Side-chain swaps in an antibody Fv against a nuclear transport factor 2 family protein

Target, from the Terrabacteria group: MRRARGRDRAAQRHRRGLPGGCLVSETAPAELTREDREELVALGHAYAFAADARDFEGFAALFTPDGVLIPSRGRYDGREAIAKGVSGLRRYDRTYHFVGQSRFWVEDGVVRGETYCIAHHFTETEDEGTRDRVMYIHYRDVYARHEGAWRFAHRELGVVWAGQEDKPDGPS

Starting Fv: VH: QVQLQESGPGLVKPSQTLSLTCSFSGFSLSEDDTSVGWIRQPSGKGLEWLAYIDWDNIKKYNPSLKSRLTISKDTSKNQVSLKITSVTAADTAVYFCAREENGAFAYWGQGTLVTVSS VL: DIQMTQSTSSLSASVGDRVTITCRASQRIGMFLAWYQQKPGKAVKLLIYYGSRLQSGVPSRFSGSGSGTDYTLTISSLQQEDFATYFCQQSNSFPPTFGQGTKLEIK

Here is the predicted structure of the unmutated complex.
């Protein structure tokens, strides 16, 4: 255990497993301010807006330069790979990421969070209908400051449930 | 080693359906996260993307030709097929298949010439 | 559709020259630009993807640069085997589209 109180020396082992030597900012706060939490919520929303708007460079910029995205399939290290990876959403005619609740905490000098999301992926079928592939997503995140702003250092997508439905008249 | 090869009829009469097959090796649409697409090049003109199909059976078509195109795959044979209905002289071209990954066509076949003529 | 324009259709050069081929998109395409080499009787070859990333197996004398709407393929020291037609292609917006090509000929 642990000790969460103040600057007590809760003899820190700090190896809470950022994969592959990914480094968080040298100075994580002892606790998050209200402004930090608001910015972190906004970061999660920006992710969804960028994905659905097909702003893949803007999407990748939400990560630190060496940030990691682990979607349901694959792993992307660094902004260039992240932009390439998320550009795969172009296989769908439209996507809709609905972001739910988030929470954030500091653990062993690392800023972590989790966010819920329901993501819809629409494809037109040959008979003028629509296929809707739905994913219920639990994001597990690590954040770091970079150039004065909070960014994702690591985001892992956990699929809680996924399903598919064909709709004869398309989304309305 | 990734290889793709197109086969087609060579000559097709106007108003008929053009059928093309891409046979490939060195990868699989059942085991690899990839796609196969079709591109054509009319004589003296540029390249025109037609369609692709991915491992998850998502299909995309050039909007200007969508009503005439059908793409399909047979993953057990490592084949992708394209049909183009109601052909005209404007469909005369060299037809290529290529392995596509997030917008880049990393491996191409040699191409097959199809001529539409009465 | 995004129009890709290669303003030069044919370019003459000698072995050893530094050669530059340009490509312009009708709107911003960011990093989503590829370069291809086409020779008669051979398969088309991917050279550069993401505007500047060299495809595996492509010689380091090839490089890509540019951003936004203006992109350049550079061959730093032209070799005998580099005489071919070169195409750019965007994948930022659906559908993917190609430039009309630049034929590089021996002087």
């Amino acid at each position: 255990m642990r000790r969460a109180r103040g600057r007590d020396r809760a003899a820190q082992r700090h190896r809470r497993g950022l994969p592959g030597g990914c480094l968080v900012s040298e100075t994580a706060p002892a606790e998050l301010t209200r402004e930090d939490r608001e910015e972190l919520v906004a970061l999660g929303h920006a992710y969804a807006f960028a994905a659905d708007a097909r702003d893949f460079e803007g999407f990748a910029a939400l990560f630190t330069p060496d940030g990691v995205l682990i979607p349901s399939r694959g792993r992307y290290d660094g902004r260039e790979a992240i932009a390439k990876g998320v550009s795969g959403l172009r296989r769908y005619d439209r996507t809709y990421h609905f972001v739910g609740q988030s929470r954030f905490w500091v653990e062993d000098g690392v800023v972590r969070g989790e966010t819920y999301c329901i993501a819809h992926h629409f494809t037109e079928t040959e008979d003028e209908g629509t296929r809707d592939r739905v994913m219920y997503i639990h994001y597990r995140d690590v954040y770091a400051r970079h150039e004065g702003a909070w960014r994702f250092a690591h985001r892992e997508l956990g699929v809680v449930w996924a399903g598919q439905e064909d709709k004869p008249d398309g989304p309305s | 080693q990734v290889q793709l090869q197109e086969s087609g009829p060579g000559l097709v009469k106007p108003s008929q359906t053009l059928s093309l097959t891409c046979s490939f090796s060195g990868f699989s649409l059942s085991e690899d996260d990839t796609s196969v697409g079709w591109i054509r090049q009319p004589s003296g003109k540029g390249l025109e993307w037609l369609a692709y199909i991915d491992w998850d059976n998502i299909k995309k078509y050039n909007p200007s030709l969508k009503s005439r195109l059908t793409i399909s795959k047979d993953t057990s044979k490592n084949q992708v097929s394209l049909k183009i209905t109601s052909v005209t002289a404007a469909d005369t071209a060299v037809y290529f298949c290529a392995r596509e990954e997030n917008g880049a066509f990393a491996y191409w076949g040699q191409g097959t010439l199809v001529t539409v003529s009465s | 559709d995004i129009q890709m324009t290669q303003s030069t259709s044919s370019l003459s050069a000698s072995v050893g020259d530094r050669v530059t081929i340009t490509c312009r998109a009708s709107q911003r395409i960011g990093m989503f630009l590829a370069w291809y080499q086409q020779k008669p009787g051979k398969a088309v070859k991917l050279l550069i993807y993401y505007g500047s990333r060299l495809q595996s197996g492509v010689p380091s004398r090839f490089s890509g640069s540019g951003s936004g709407t203006d992109y350049t393929l550079t061959i730093s020291s032209l070799q005998q085997e580099d005489f071919a037609t070169y195409f750019c292609q965007q994948s930022n917006s659906f559908p993917p589209t190609f430039g009309q090509g630049t034929k590089l000929e021996i002087k």

The site combined a helical surface (F56, E57, E80, A83, K84, S87, R90 and R91) with strand and loop residues including R54, R73, Y92, D93, E126 and R133. Binder residues are marked HC (heavy chain) or LC (light chain), and unmarked residues belong to the target. Numbering is sequential along each chain. All structures and outcomes here were predicted by a model, and binding was never measured. Each step was built on, and compared with, the best design so far, called the reference.

1. HC K60S made the Fv less likely to bind, by the model. The CDR-H2 lysine had formed a salt bridge with target D93, which a short, neutral serine cannot supply. That loss was a plausible cause, although the variant could not be placed reliably on the target.

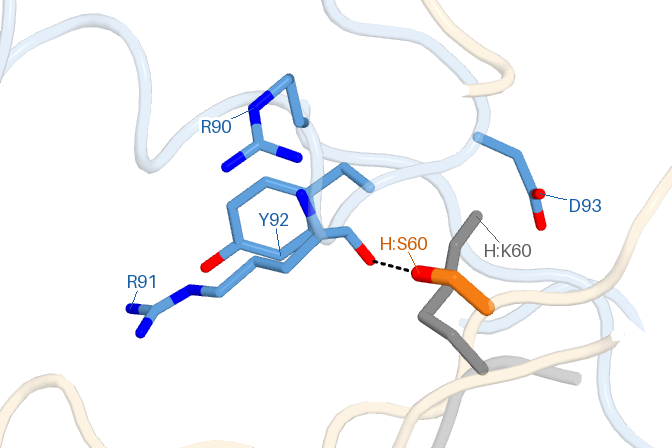
HC K60S near target R90, R91, Y92 and D93, with the old side chain gray, the new one orange and target residues blue. In every panel, a dashed line is a polar contact in that particular model; some don't hold up in repeat predictions, and the text doesn't count them.

2. LC R53K left the predicted likelihood of binding about the same and was not kept. Arginine in CDR-L2 had lain against target E80 in a salt bridge, whereas lysine only grazed it. The backbone hydrogen bond from LC M31 to E57 also disappeared, suggesting that neither contact was decisive.

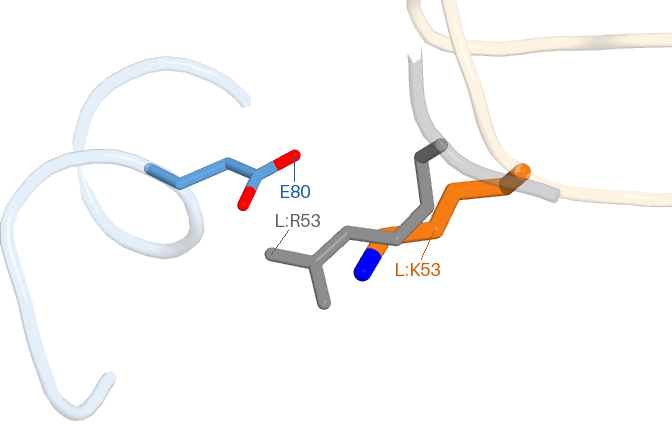
LC R53K beside target E80.

3. With HC K60R + LC N92K, the model judged binding less likely. The original residues had provided the D93 salt bridge and, from CDR-L3, a backbone hydrogen bond to R90. Arginine preserved the positive charge, but with paired swaps and no dependable pose, the decline could not be assigned to either.

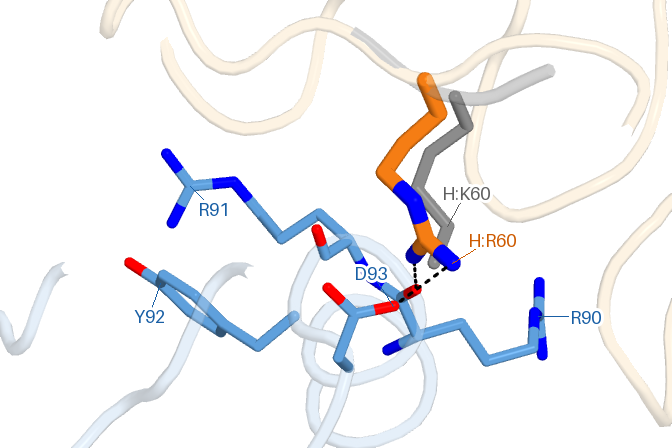
HC K60R with target R90, R91, Y92 and D93.

4. LC Y50E lowered the modelled likelihood of binding. The CDR-L2 tyrosine had rested against target E80 and K84. Glutamate removed that aromatic surface and may have been repelled by E80, though the variant's position was too uncertain to tell.

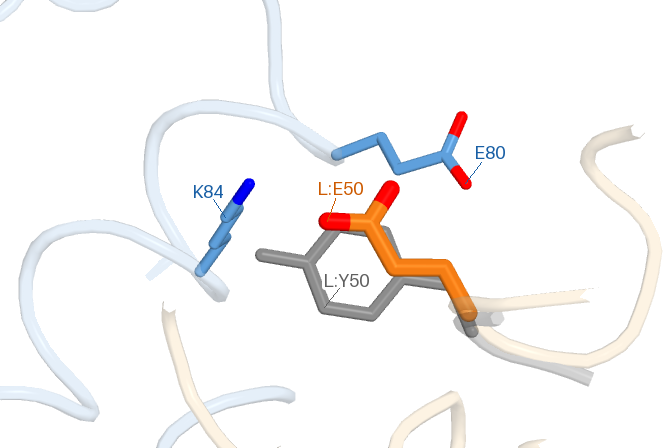
LC Y50E, overlaid on the earlier design's pose, near target E80 and K84.

5. The LC F32I variant was less likely to bind, by the model. Phenylalanine in CDR-L1 had packed against target F56 and S87, and no reliable pose emerged with isoleucine. Hydrophobicity alone seemed insufficient, perhaps because this patch suited a flat ring with longer reach.

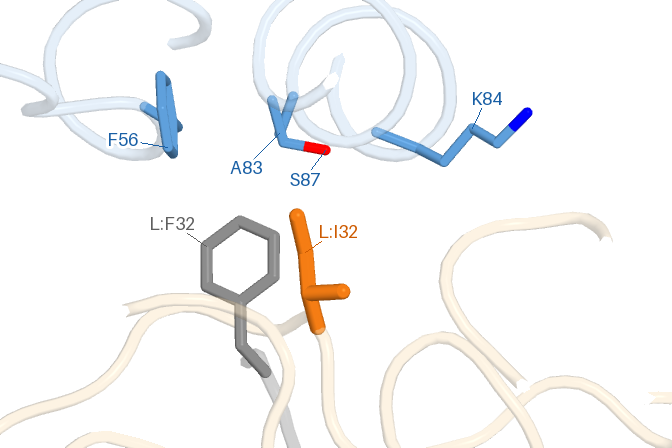
LC F32I among target F56, A83, K84 and S87.

6. HC G103P made binding more likely in the model, and the variant became the reference. Neither residue at this CDR-H3 position touched the target consistently, so contacts did not explain the gain. Proline restricts the backbone far more than glycine and may have steadied the loop.

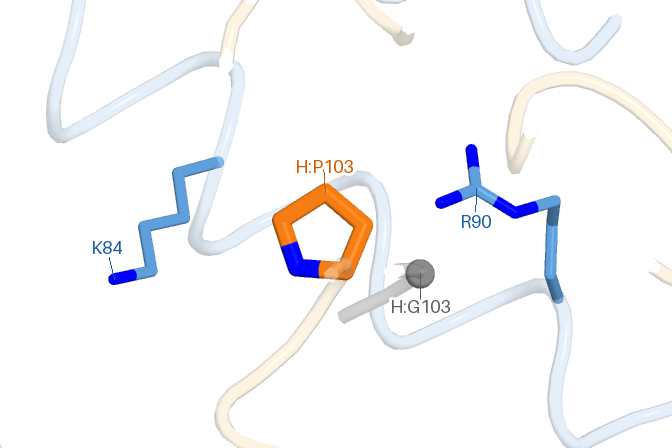
HC G103P near target K84 and R90.

7. After HC K60Q + LC N92Y, binding was predicted to be far less likely. Glutamine lacked the charge that had paired with target D93, while tyrosine added bulk where the LC backbone had bonded to R90. The complex was not modelled with confidence, and either swap could have contributed.

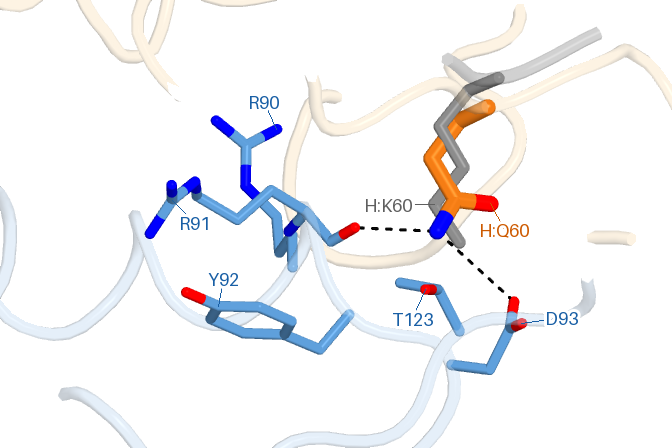
HC K60Q with target R90, R91, Y92, D93 and T123.

8. LC N92H raised the computed likelihood of binding and was carried forward. The backbone hydrogen bond to target R90 gave way to light contacts with R54, F56 and R90, while HC N102 gained a hydrogen bond to R90. The benefit may have come from this rearrangement, since histidine itself made little contact.

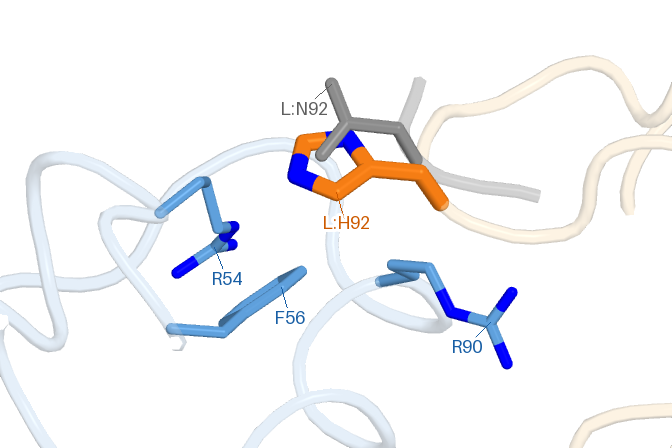
LC N92H beside target R54, F56 and R90.

9. HC D33A + LC F32R left the Fv far less likely to bind, by the model. Alanine removed the CDR-H1 carboxylate that had paired with target R73, and arginine put a charge where a ring had met F56 and S87. No trustworthy pose resulted. Loss of the ring was a reasonable suspect given step 5, but these swaps were not separated.

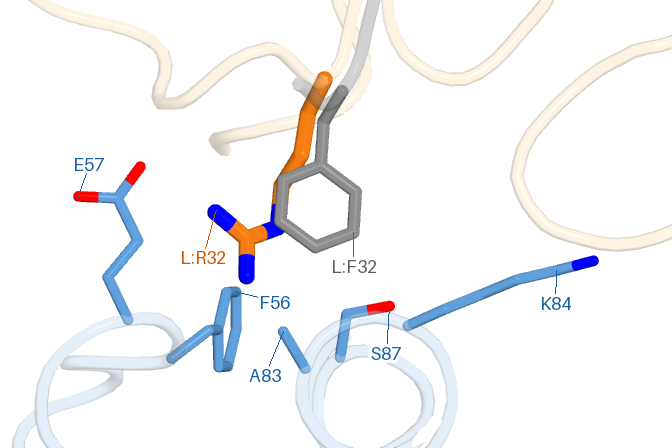
LC F32R, overlaid on the earlier design's pose, with target F56, E57, A83, K84 and S87.

10. The model rated HC E100M less likely to bind. In the reference, this CDR-H3 glutamate formed a salt bridge with target R90, whereas methionine found no lasting contact. A neutral side chain presumably left the arginine's charge less well compensated.

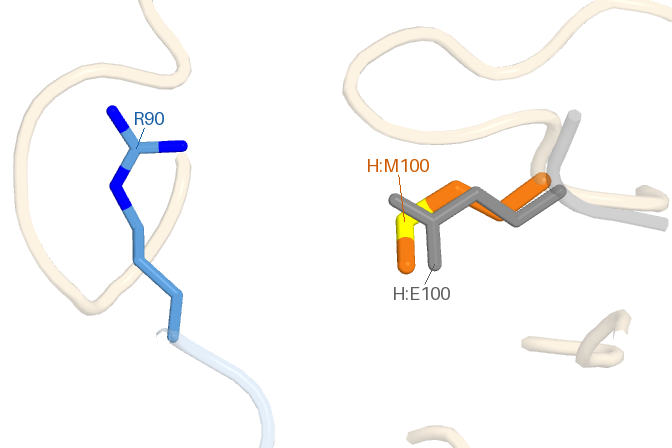
HC E100M beside target R90.

11. HC N102W made predicted binding far less likely. The CDR-H3 asparagine had hydrogen-bonded to R90 and the K84 backbone, while tryptophan lay against S87, G88 and R90. LC H92 gained a backbone bond to R90, but HC D56 lost its salt bridge to R91 and HC I58 its contact with T123. The large ring may have disturbed the fit beyond its own loop.

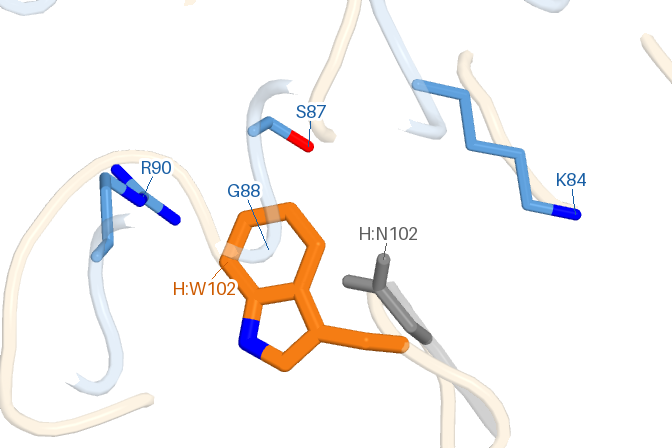
HC N102W among target K84, S87, G88 and R90.

12. HC D56E + LC P96L gave an Fv far more likely to bind, by the model, and both swaps entered the reference. The longer CDR-H2 acid kept the salt bridges to R91 and R133, and the CDR-L3 leucine just brushed R90. New packing joined HC Y52 to R91 and HC P103 to R90, and HC K60 hydrogen-bonded to the R91 backbone. HC N102 lost its hydrogen bonds, and HC I58 left T123. A closer fit around R90 and R91 may explain the gain, which could not be credited to either swap alone.

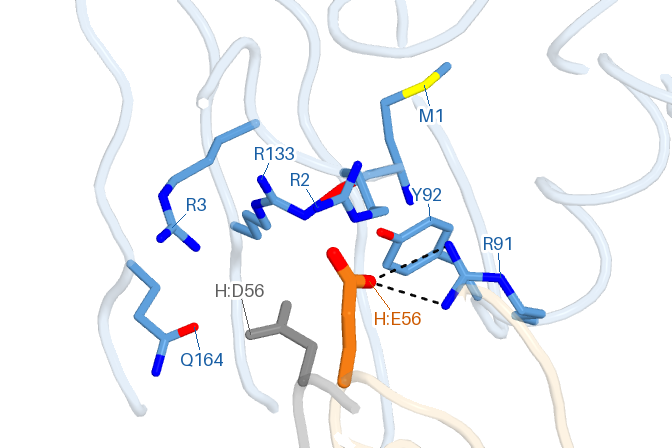
HC D56E with target residues including R3, R91, Y92 and R133.

13. With HC D33G + HC N57D, modelled binding was about as likely as before, and the reference stood. Glycine gave up the packing and salt bridge with target R73, but neighbouring HC D32 took over both, which probably compensated. HC position 57, in CDR-H2, made no persistent contact in either form.

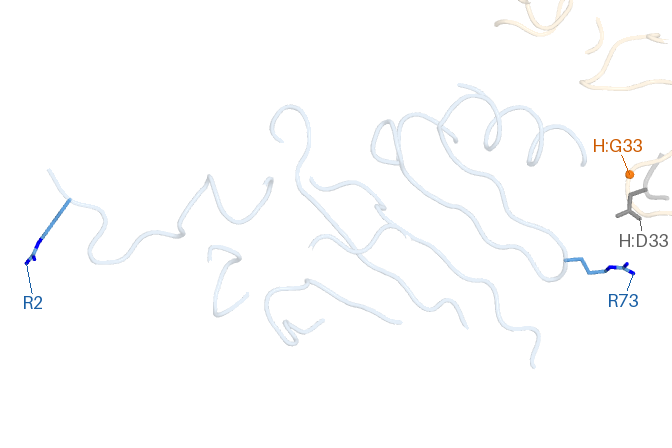
HC D33G near target R2 and R73.

14. HC E56L made little difference to the predicted likelihood of binding and was not retained. Leucine packed against R91 in place of the salt bridges to R91 and R133. HC D33 gained a salt bridge to R91, HC W55 moved from R91 to R73, and HC Y52 lost contact with R91. The new interactions apparently offset the losses.

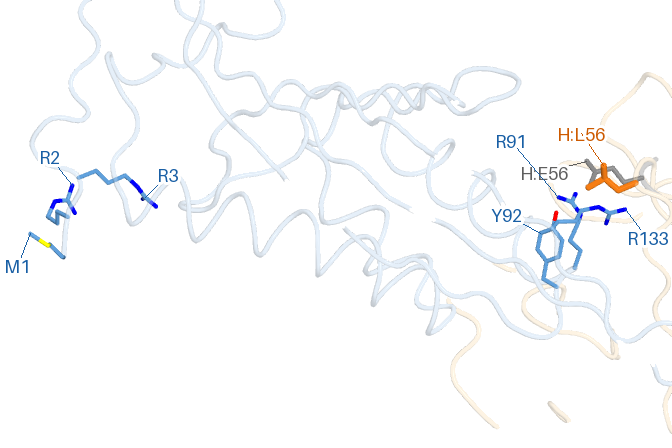
HC E56L with target residues including R3, R91, Y92 and R133.

15. For HC D33Y + LC H92D, the model found binding far less likely. Tyrosine still touched R73 but could not form the salt bridge. Aspartate exchanged histidine's contacts in the reference, a hydrogen bond to the R54 backbone and packing against F56, for a backbone bond to R90. The Fv shifted, gaining hydrogen bonds to K84 and S87, while HC P103 parted from R90 and LC M31 and LC F32 lost interactions with E57. The shift may have been costly, but neither swap was isolated.

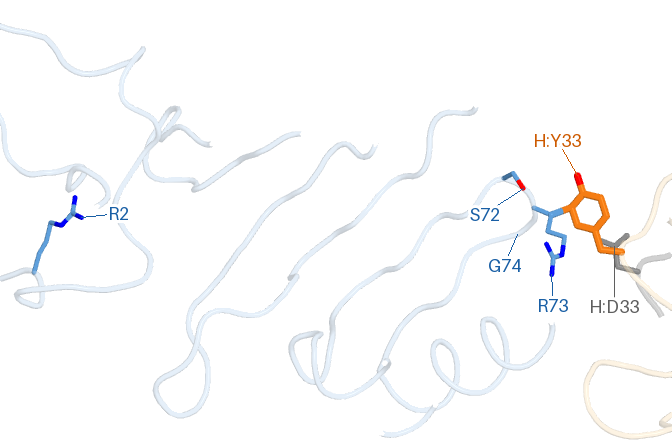
HC D33Y near target R2, S72, R73 and G74.

16. HC P103S was less likely to bind, by the model, and was set aside. Proline had packed against target R90, whereas serine only skimmed S87. LC M31 moved toward E80, A83 and K84, and it lost contacts with E57, as did LC F32 and LC Y50. Together with step 6, this suggested that proline helped by shaping CDR-H3.

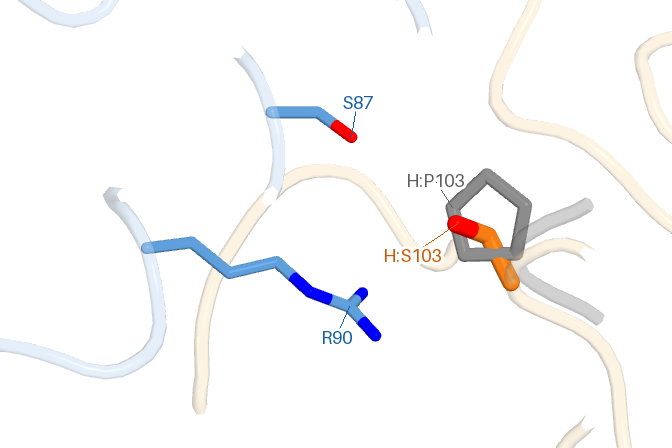
HC P103S beside target S87 and R90.

The best design was the reference from step 12, carrying HC D56E + HC G103P + LC N92H + LC P96L. By the model, it was far more likely to bind than the starting Fv, and its interface was predicted with confidence.

Final Fv: VH: QVQLQESGPGLVKPSQTLSLTCSFSGFSLSEDDTSVGWIRQPSGKGLEWLAYIDWENIKKYNPSLKSRLTISKDTSKNQVSLKITSVTAADTAVYFCAREENPAFAYWGQGTLVTVSS VL: DIQMTQSTSSLSASVGDRVTITCRASQRIGMFLAWYQQKPGKAVKLLIYYGSRLQSGVPSRFSGSGSGTDYTLTISSLQQEDFATYFCQQSHSFPLTFGQGTKLEIK

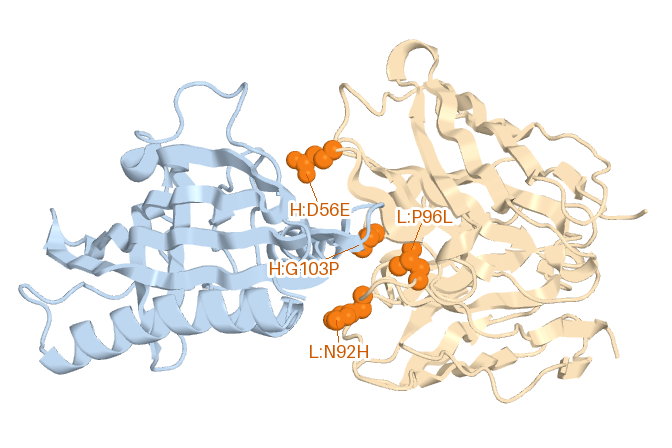
The final complex, with the target pale blue, the binder pale orange and side chains that differ from the start as orange spheres.

Overall, the predictions favored a binder that surrounded target R90 and R91 with both acidic and packing side chains. R90 was met by HC E100, HC P103 and LC F94, and R91 by a CDR-H2 cluster including HC Y52, HC D54, HC W55 and HC E56. Single swaps supported lysine at HC 60 opposite D93, an acid at HC 100, proline at HC 103, histidine at LC 92, and aromatic rings at LC 32 and LC 50 against the helical surface. HC E56 and LC L96 were favored as a pair, although the charge at HC 56 proved replaceable. LC 53 tolerated lysine, and HC 33 appeared able to lose its acid when a neighbour reached R73. The predictions argued against neutralizing HC 60 or HC 100, removing the rings at LC 32 or LC 50, loosening the backbone at HC 103, or placing a bulky residue at HC 102.